# Substitutions in a minibinder against a putative pterin-4-alpha-carbinolamine dehydratase

The target is a putative pterin-4-alpha-carbinolamine dehydratase from Betaproteobacteria.

Target sequence: MAQDTQTNTSAAPPRTALSATQLIANLAKVEGWKLHGDGADIAIEKTYHFDNFLKTMSFVNAVAYLAEQQDHHPELLVTYGTCSVRFNTHDVQGVSRSDFECAALVDALAQR

Starting binder sequence: QLGLEAFNTGGRLEIRFRRDSPLELAAEDDDYRLDIRADNGQLEVEVEDLRDGDVQVEAEAEGDFFVVTIRR

Predicted complex (target, then binder):
């Protein structure tokens, strides 16, 4: 049994659209996130609230840094005291595991 | 189109989809197993409470959509 000493057997992050079963199972694990949209516009989204614009923008900058680290970027809608974070995976015209992974990381940022 | 929407508010998960689209969904976590089967305008929902919690399920039709709500 030859085993490759330099292996790619750990899968690259999947770039596939999740099934309905997978979407619901993953959504159940992230509190406050909603799944919405149709076809290629399907996405997950959560709105975070802050006391003032400086705290809001501090969160926005942290999310930007995280998105660069993950090479996976959300859409952000920013107001004085809110930031809505929306993830999907355009090249698979759906929501992928990467979207949920990033959602969990953003939740961790919001907790500080 | 299935029109799948869902919202997790912590102890409550709401799942919404078009009633005229077929759906088979089998989701499981540590607390419960959920099975949804919808075909030809008919909906069947089963839930199994795996940890003897107070898991409750409601299912209804709202216009062109089925709505399934799970509470735990």
């Amino acid at each position: 049994m030859a085993q490759d000493t330099q292996t790619n057997t750990s899968a690259a992050p999947p770039r596939t659209a999740l099934s309905a079963t997978q979407l619901i199972a993953n959504l159940a694990k992230v509190e406050g996130w909603k799944l919405h949209g149709d076809g290629a516009d399907i996405a997950i989204e959560k709105t975070y609230h802050f006391d003032n614009f400086l705290k809001t923008m501090s969160f926005v900058n942290a999310v930007a840094y995280l998105a660069e680290q993950q090479d996976h970027h959300p859409e952000l809608l920013v107001t004085y005291g809110t930031c809505s974070v929306r993830f999907n995976t355009h090249d698979v015209q759906g929501v992928s595991r990467s979207d949920f992974e990033c959602a969990a990381l953003v939740d961790a940022l919001a907790q500080r | 189109q299935l029109g799948l929407e869902a919202f997790n508010t912590g102890g409550r998960l709401e799942i919404r989809f078009r009633r005229d689209s077929p759906l088979e969904l089998a989701a499981e976590d540590d607390d419960y197993r959920l099975d949804i089967r919808a075909d030809n305008g008919q909906l069947e929902v089963e839930v199994e409470d795996l940890r003897d919690g107070d898991v409750q399920v409601e299912a209804e039709a709202e216009g062109d959509f089925f709505v399934v709500t799970i509470r735990r």

All structures and binding changes described here are computational predictions, not experimental observations.

## Step 1: alanine 6 to phenylalanine, leucine 13 to glutamate

In this binder, the two substitutions are predicted to reduce binding sharply against the baseline, the best design so far. Binder Ala6, in the first strand, makes a backbone hydrogen bond with target Leu35, while Leu13, in the second, rests against target Ala28. The variant has no reliable bound structure. Added bulk or a charge on a nonpolar surface could be responsible, and the starting design remains the baseline.

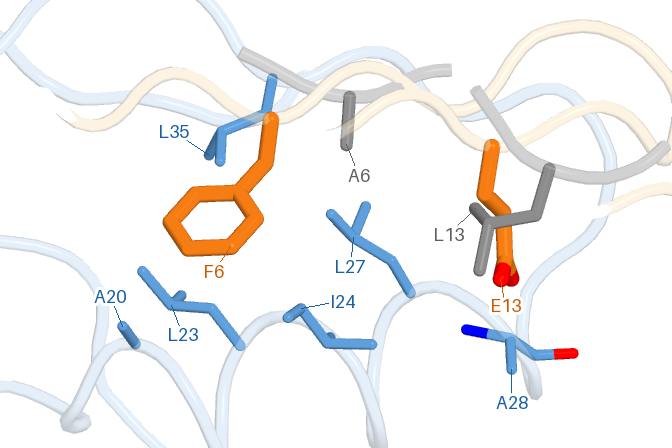
Alanine 6 to phenylalanine and leucine 13 to glutamate near target Ala28 and Leu35, with old side chains gray, new ones orange and target residues blue. In every panel, a dashed line is a polar contact in that particular model; the text goes by what most predictions agree on, which may be fewer bonds.

## Step 2: isoleucine 15 to threonine, alanine 27 to glycine

The predicted effect on binding is strongly detrimental. Binder Thr15 still meets target Ile24, but with a smaller, more polar side chain. Gly27, in the third strand, grazes only target Thr21, and neighboring binder Ala26 loses its hydrogen bond to that residue. New polar contacts with target Lys29 and Glu31 evidently do not compensate, and neither substitution is kept.

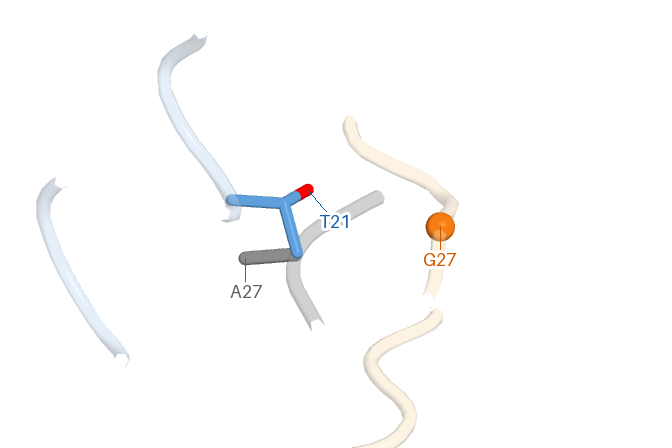
Alanine 27 to glycine near target Thr21, with the old binder laid onto the new pose.

## Step 3: alanine 6 to isoleucine, tyrosine 32 to phenylalanine

This pair gives a much worse predicted binder, with no dependable docking arrangement. Binder Tyr32, in the fourth strand, only brushes target Ala28, so its hydroxyl seems the lesser loss. A branched side chain at position 6 may crowd the pairing with target Leu35. The baseline stands.

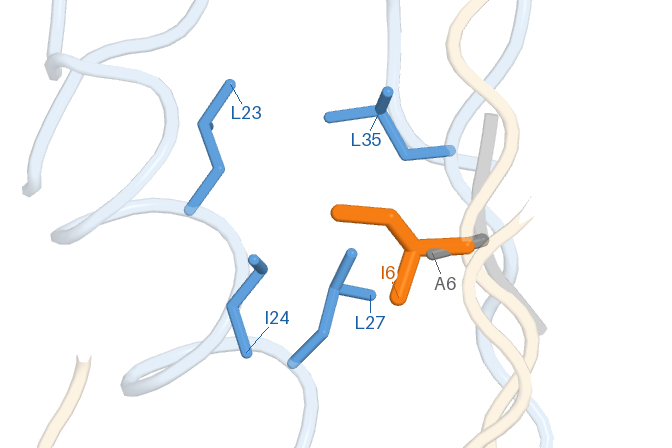
Alanine 6 to isoleucine near target Ile24, Leu27 and Leu35.

## Step 4: leucine 13 to histidine, leucine 25 to alanine

Predicted binding by this variant trails the baseline by a wide margin. Both binder leucines lie against the target helix, Leu13 at Ala28 and Leu25 at Ala20 and Ile24. Making one polar and shortening the other plausibly weakens this nonpolar contact. No clear complex emerges, and the pair is dropped.

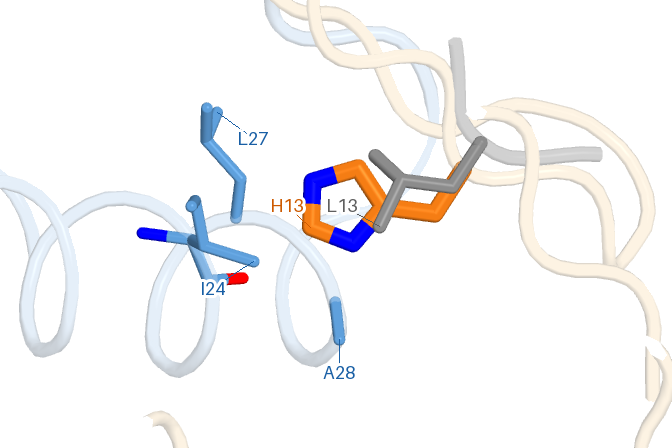
Leucine 13 to histidine near target Ile24, Leu27 and Ala28.

## Step 5: glycine 10 to glutamate, isoleucine 15 to leucine

The computed verdict on these substitutions is strongly unfavorable, and the binder's placement becomes uncertain. Binder Gly10 sits in a loop beside target Glu31, where another glutamate could bring repulsion and restrict the backbone. Leucine at 15 remains hydrophobic but presents a different shape to target Ile24. Both are discarded.

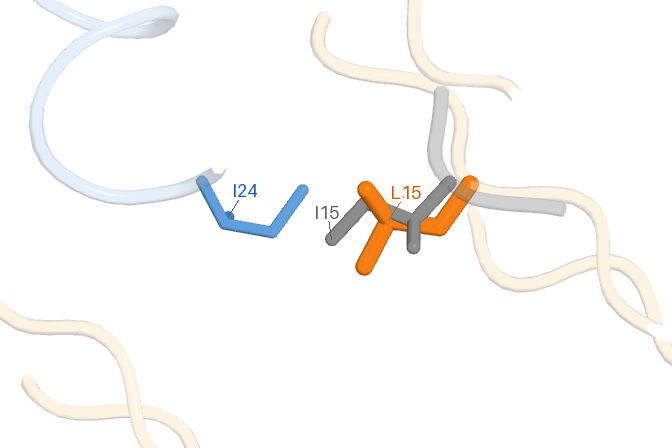
Isoleucine 15 to leucine beside target Ile24.

## Step 6: asparagine 8 to serine, leucine 13 to phenylalanine

These substitutions are predicted to reduce binding greatly. Binder Asn8 hydrogen-bonds to the backbone of target Leu27, Ala28 and Val30, where the helix ends, while its own backbone pairs with target Gly32 and Trp33. Serine is probably too short to reproduce the amide's bonds, and phenylalanine may fit poorly against target Ala28. The variant lacks a credible pose and is set aside.

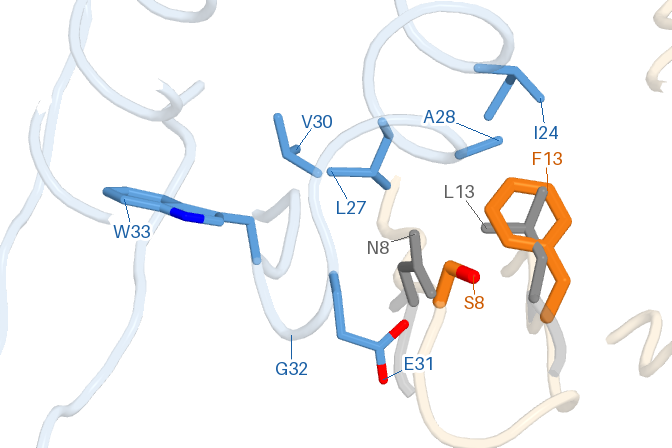
Asparagine 8 to serine and leucine 13 to phenylalanine near target Leu27, Ala28, Val30 and Trp33.

## Step 7: glutamate 5 to tryptophan, asparagine 8 to tyrosine

The modelled effect on binding is severely detrimental. Binder Glu5 lies against target His36, and Asn8 fits at the helix end. Large aromatic rings replace both, and tyrosine is unlikely to mimic the compact amide. No well-defined complex results, so the baseline is unchanged.

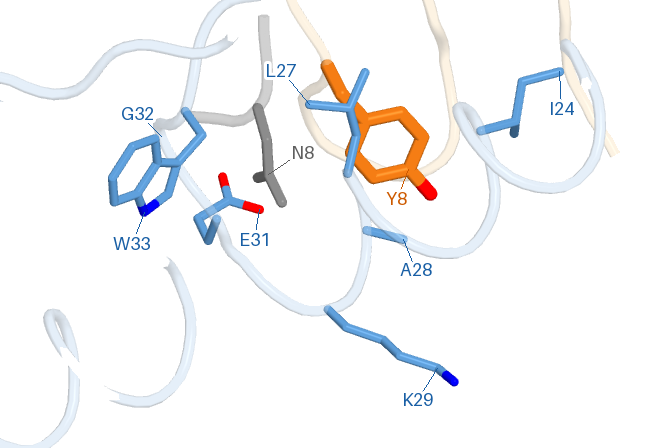
Asparagine 8 to tyrosine near target Leu27, Ala28, Gly32 and Trp33.

## Step 8: glutamate 5 to glutamine, leucine 13 to isoleucine

The prediction is a far worse binder. Binder Gln5 still contacts target His36, and Ile13 still contacts target Ala28. Binder Ala6 gains packing against target Leu35, but Phe7 loses its hold on target Gly32 and Trp33. Even conservative substitutions may thus disturb a neighbor's fit, and these are not retained.

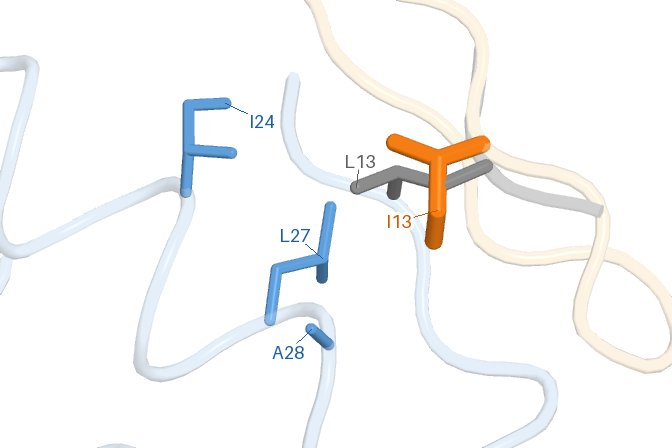
Leucine 13 to isoleucine near target Ile24, Leu27 and Ala28.

## Step 9: leucine 4 to methionine, leucine 25 to lysine

Computed binding falls far behind the baseline. Binder Leu4, in the opening loop, contacts target Ala20 and Leu35; methionine keeps Ala20 but trades Leu35 for Leu23 and Ile24. Binder Lys25 gives up leucine's packing on target Ala20 and Ile24, and takes over from binder Ala26 in hydrogen-bonding to target Thr21. Other binder residues gain packing, but apparently too little to offset these changes. Both leucines stay.

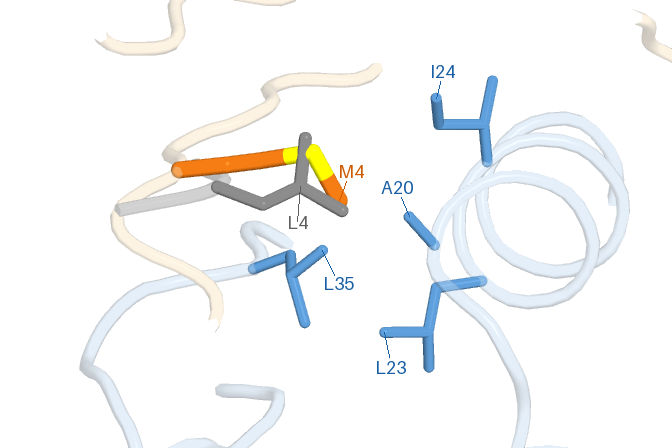
Leucine 4 to methionine among target Ala20, Leu23, Ile24 and Leu35.

## Step 10: alanine 6 to glutamate, glutamate 24 to aspartate

The predicted call on this pair is strongly unfavorable, with no trustworthy bound arrangement. Binder Glu24, in the third strand, hardly reaches target Thr21. The likelier problem is position 6, where a larger, charged side chain would sit near hydrophobic target residues. The pair is dropped.

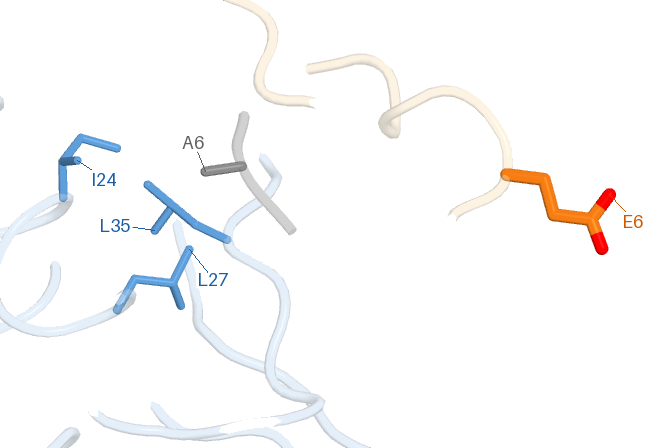
Alanine 6 to glutamate near target Ile24, Leu27 and Leu35, with the variant laid onto the earlier design's pose.

## Step 11: glutamate 5 to lysine, arginine 72 to glutamate

These charge reversals are predicted to cut binding sharply, leaving the pose unresolved. Binder Arg72, the terminal residue, has no lasting target contact. Lysine may suit target His36 less well than glutamate does, but the contacts do not establish a cause. The baseline holds.

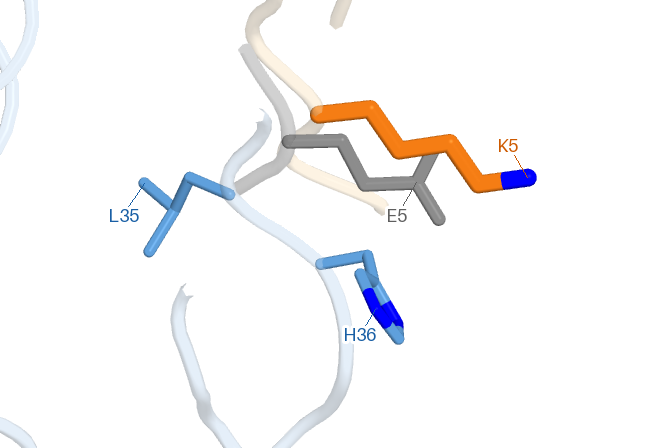
Glutamate 5 to lysine near target Leu35 and His36.

## Step 12: leucine 4 to glutamate, leucine 13 to serine

The expected effect on binding is highly detrimental. The binder leucines cover nonpolar target residues, Leu4 at Ala20 and Leu35 and Leu13 at Ala28. A carboxylate and a small hydroxyl group are probably poor replacements there. The binder finds no convincing position, and both substitutions are discarded.

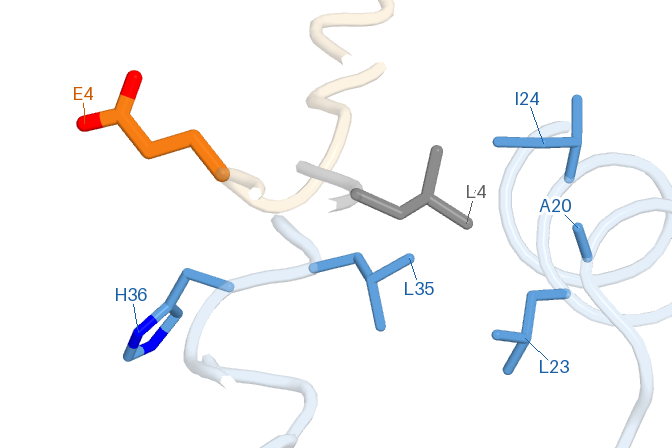
Leucine 4 to glutamate near target Ala20, Ile24 and Leu35, with the variant laid onto the earlier design's pose.

## Step 13: alanine 6 to valine, isoleucine 15 to valine

The two valines make a much worse predicted binder, without a reliable complex. Valine generally suits strands, but here it adds bulk beside target Leu35 and shortens the side chain that meets target Ile24. Local fit may matter more than strand preference. Neither is kept.

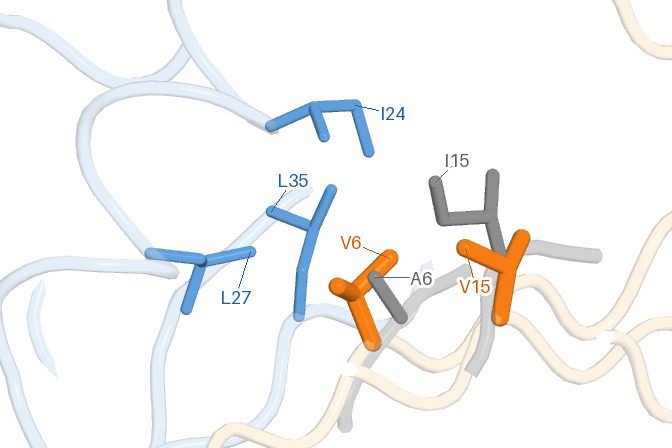
Alanine 6 to valine and isoleucine 15 to valine near target Ile24, Leu27 and Leu35.

## Step 14: phenylalanine 7 to isoleucine, asparagine 8 to glycine

Modelled binding trails the baseline by a long way. Binder Phe7 spreads across target Gly32, Trp33 and Lys34, a surface that isoleucine would likely cover less well. Glycine removes the amide at position 8 and makes the strand more flexible. The bound geometry is uncertain, and the baseline stays.

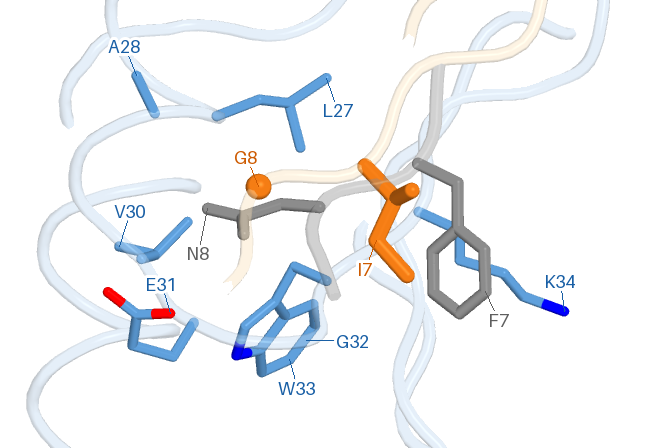
Phenylalanine 7 to isoleucine and asparagine 8 to glycine near target Leu27, Ala28, Gly32, Trp33 and Lys34.

## Step 15: leucine 2 to proline, threonine 9 to lysine

The predicted call on this pair is favorable. In the binder's opening loop, Leu2 brushes target Ala20, whereas Pro2 brushes target Asp38. Binder Lys9 lightly contacts target Glu31, as threonine did, and also Gly32. Backbone hydrogen bonds appear from binder Gly3 to target Asp38 and from binder Gly10 to target Glu31. Proline may steady the loop and lysine may complement the nearby negative charge, but their contributions cannot be separated. This variant becomes the baseline.

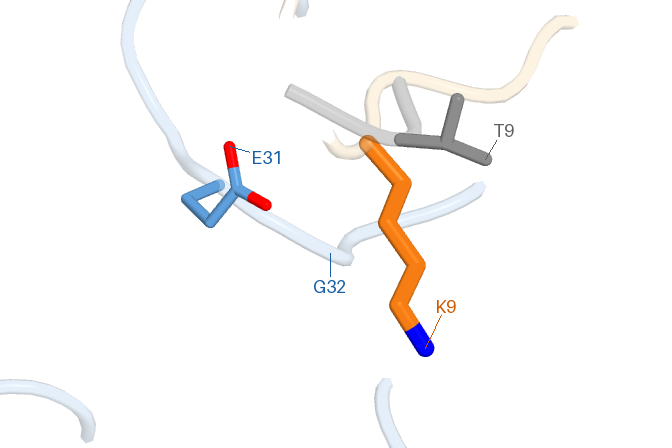
Threonine 9 to lysine near target Glu31 and Gly32.

## Step 16: glutamine 1 to serine, leucine 50 to phenylalanine

These substitutions are predicted to boost binding. Binder Gln1 only skims target Ala20, whereas Ser1 hydrogen-bonds to target Asp38, and the bond from binder Gly3 disappears. Binder Leu4 gains contact with target Ile24 as binder Leu25 loses it. The serine bond is a plausible contributor, though loop position 50, which has no persistent target contact with either side chain, could act indirectly. Both substitutions join the baseline.

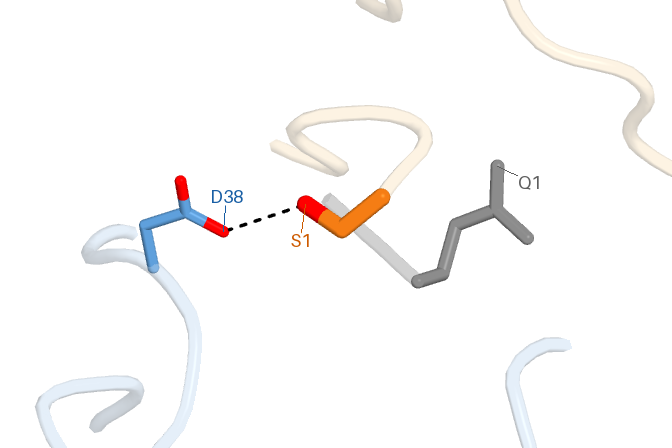
Glutamine 1 to serine near target Asp38, with the old binder laid onto the new pose.

## Step 17: glycine 3 to asparagine, glutamate 24 to proline

The computed effect on binding is strongly detrimental. Binder Asn3 gains a backbone hydrogen bond to target Asp38, but Ser1 loses its own. Binder Leu4 and Lys9 lose contact with target Ile24 and Gly32, respectively, while binder Tyr32 and Leu34 gain packing on the helix. Pro24 no longer grazes target Thr21 and, lacking a backbone NH, may distort the third strand. The step 16 baseline stands.

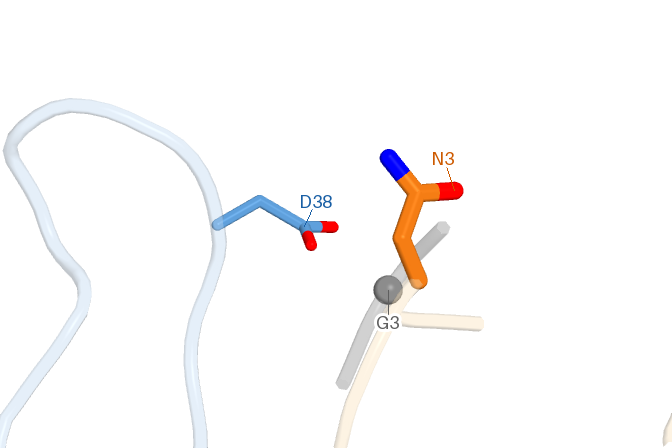
Glycine 3 to asparagine near target Asp38.

## Step 18: phenylalanine 7 to glutamate, glutamate 44 to aspartate

The result is a far worse predicted binder. Binder Glu7 keeps contact with target Lys34 but loses the ring's coverage of Gly32 and Trp33. Binder Asn8 shifts its packing from target Ala28 toward Val30 and Glu31, and Lys9 leaves target Gly32. Position 44, in the fifth strand, makes no regular target contact, so the missing ring is the likelier cause. The pair is not retained.

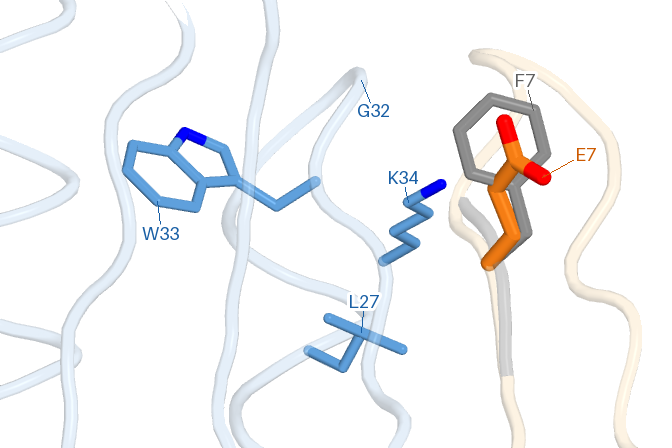
Phenylalanine 7 to glutamate near target Gly32, Trp33 and Lys34.

## Step 19: alanine 6 to tyrosine, asparagine 8 to threonine

Predicted binding falls well short of the baseline, and no dependable complex forms. Tyrosine adds a large ring where the binder pairs with target Leu35. Threonine is polar but probably cannot match asparagine's reach to the backbone of target Leu27, Ala28 and Val30. Both are discarded.

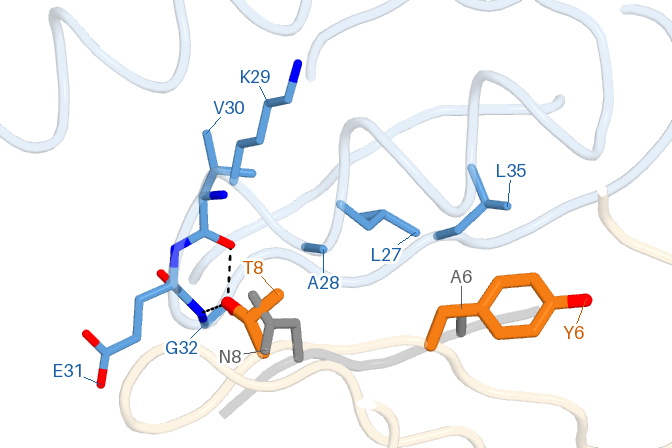
Alanine 6 to tyrosine and asparagine 8 to threonine near target Leu27, Ala28, Val30 and Leu35.

## The final design

The best design is the step 16 baseline, which carries Ser1, Pro2, Lys9 and Phe50. Its interface is modelled with confidence, and it is predicted to bind better than the starting design.

Final binder sequence: SPGLEAFNKGGRLEIRFRRDSPLELAAEDDDYRLDIRADNGQLEVEVEDFRDGDVQVEAEAEGDFFVVTIRR

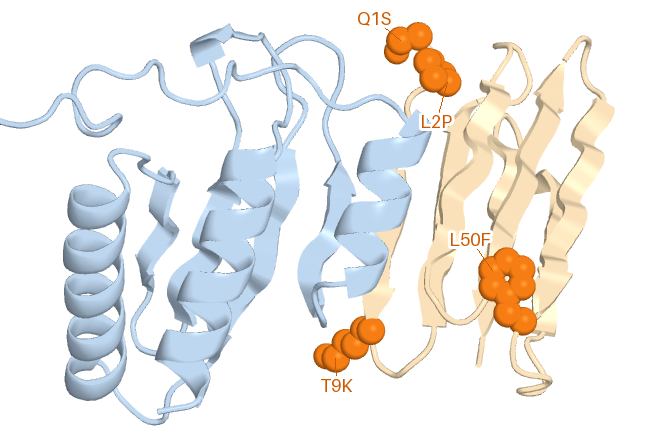
The final complex, with the target pale blue, the binder pale orange and side chains that differ from the start as orange spheres.

## What the target wants from a binder

The predictions favor a binder strand paired with the target strand from Gly32 to His36, with nonpolar side chains covering the adjacent helix. Because every substitution comes paired with another, preferences at single positions are inferences.

Along the binder's first strand, they favor glutamate at 5 against target His36, a small alanine at 6, an aromatic ring at 7 across target Gly32 to Lys34, and asparagine at 8 to bond with the backbone at the helix end. Against the helix, they favor binder Leu4, Ile15 and Leu25, with Ala26 hydrogen-bonding to target Thr21 and Ala27 lying against target Ile24 and Ala25. Binder Leu13 also seems worth keeping, although it is not a main contact in the final complex.

The predicted gains come with changes at the edges: binder Ser1 and Pro2 near target Asp38, and Lys9 near target Glu31 and Gly32, alongside the backbone bond from binder Gly10 to Glu31. The role of binder Phe50 remains unclear. The predictions argue against enlarging position 6, replacing Phe7 or Asn8, and putting polar or charged groups on the helix-facing nonpolar positions, where even conservative substitutions appear only in variants that fare much worse.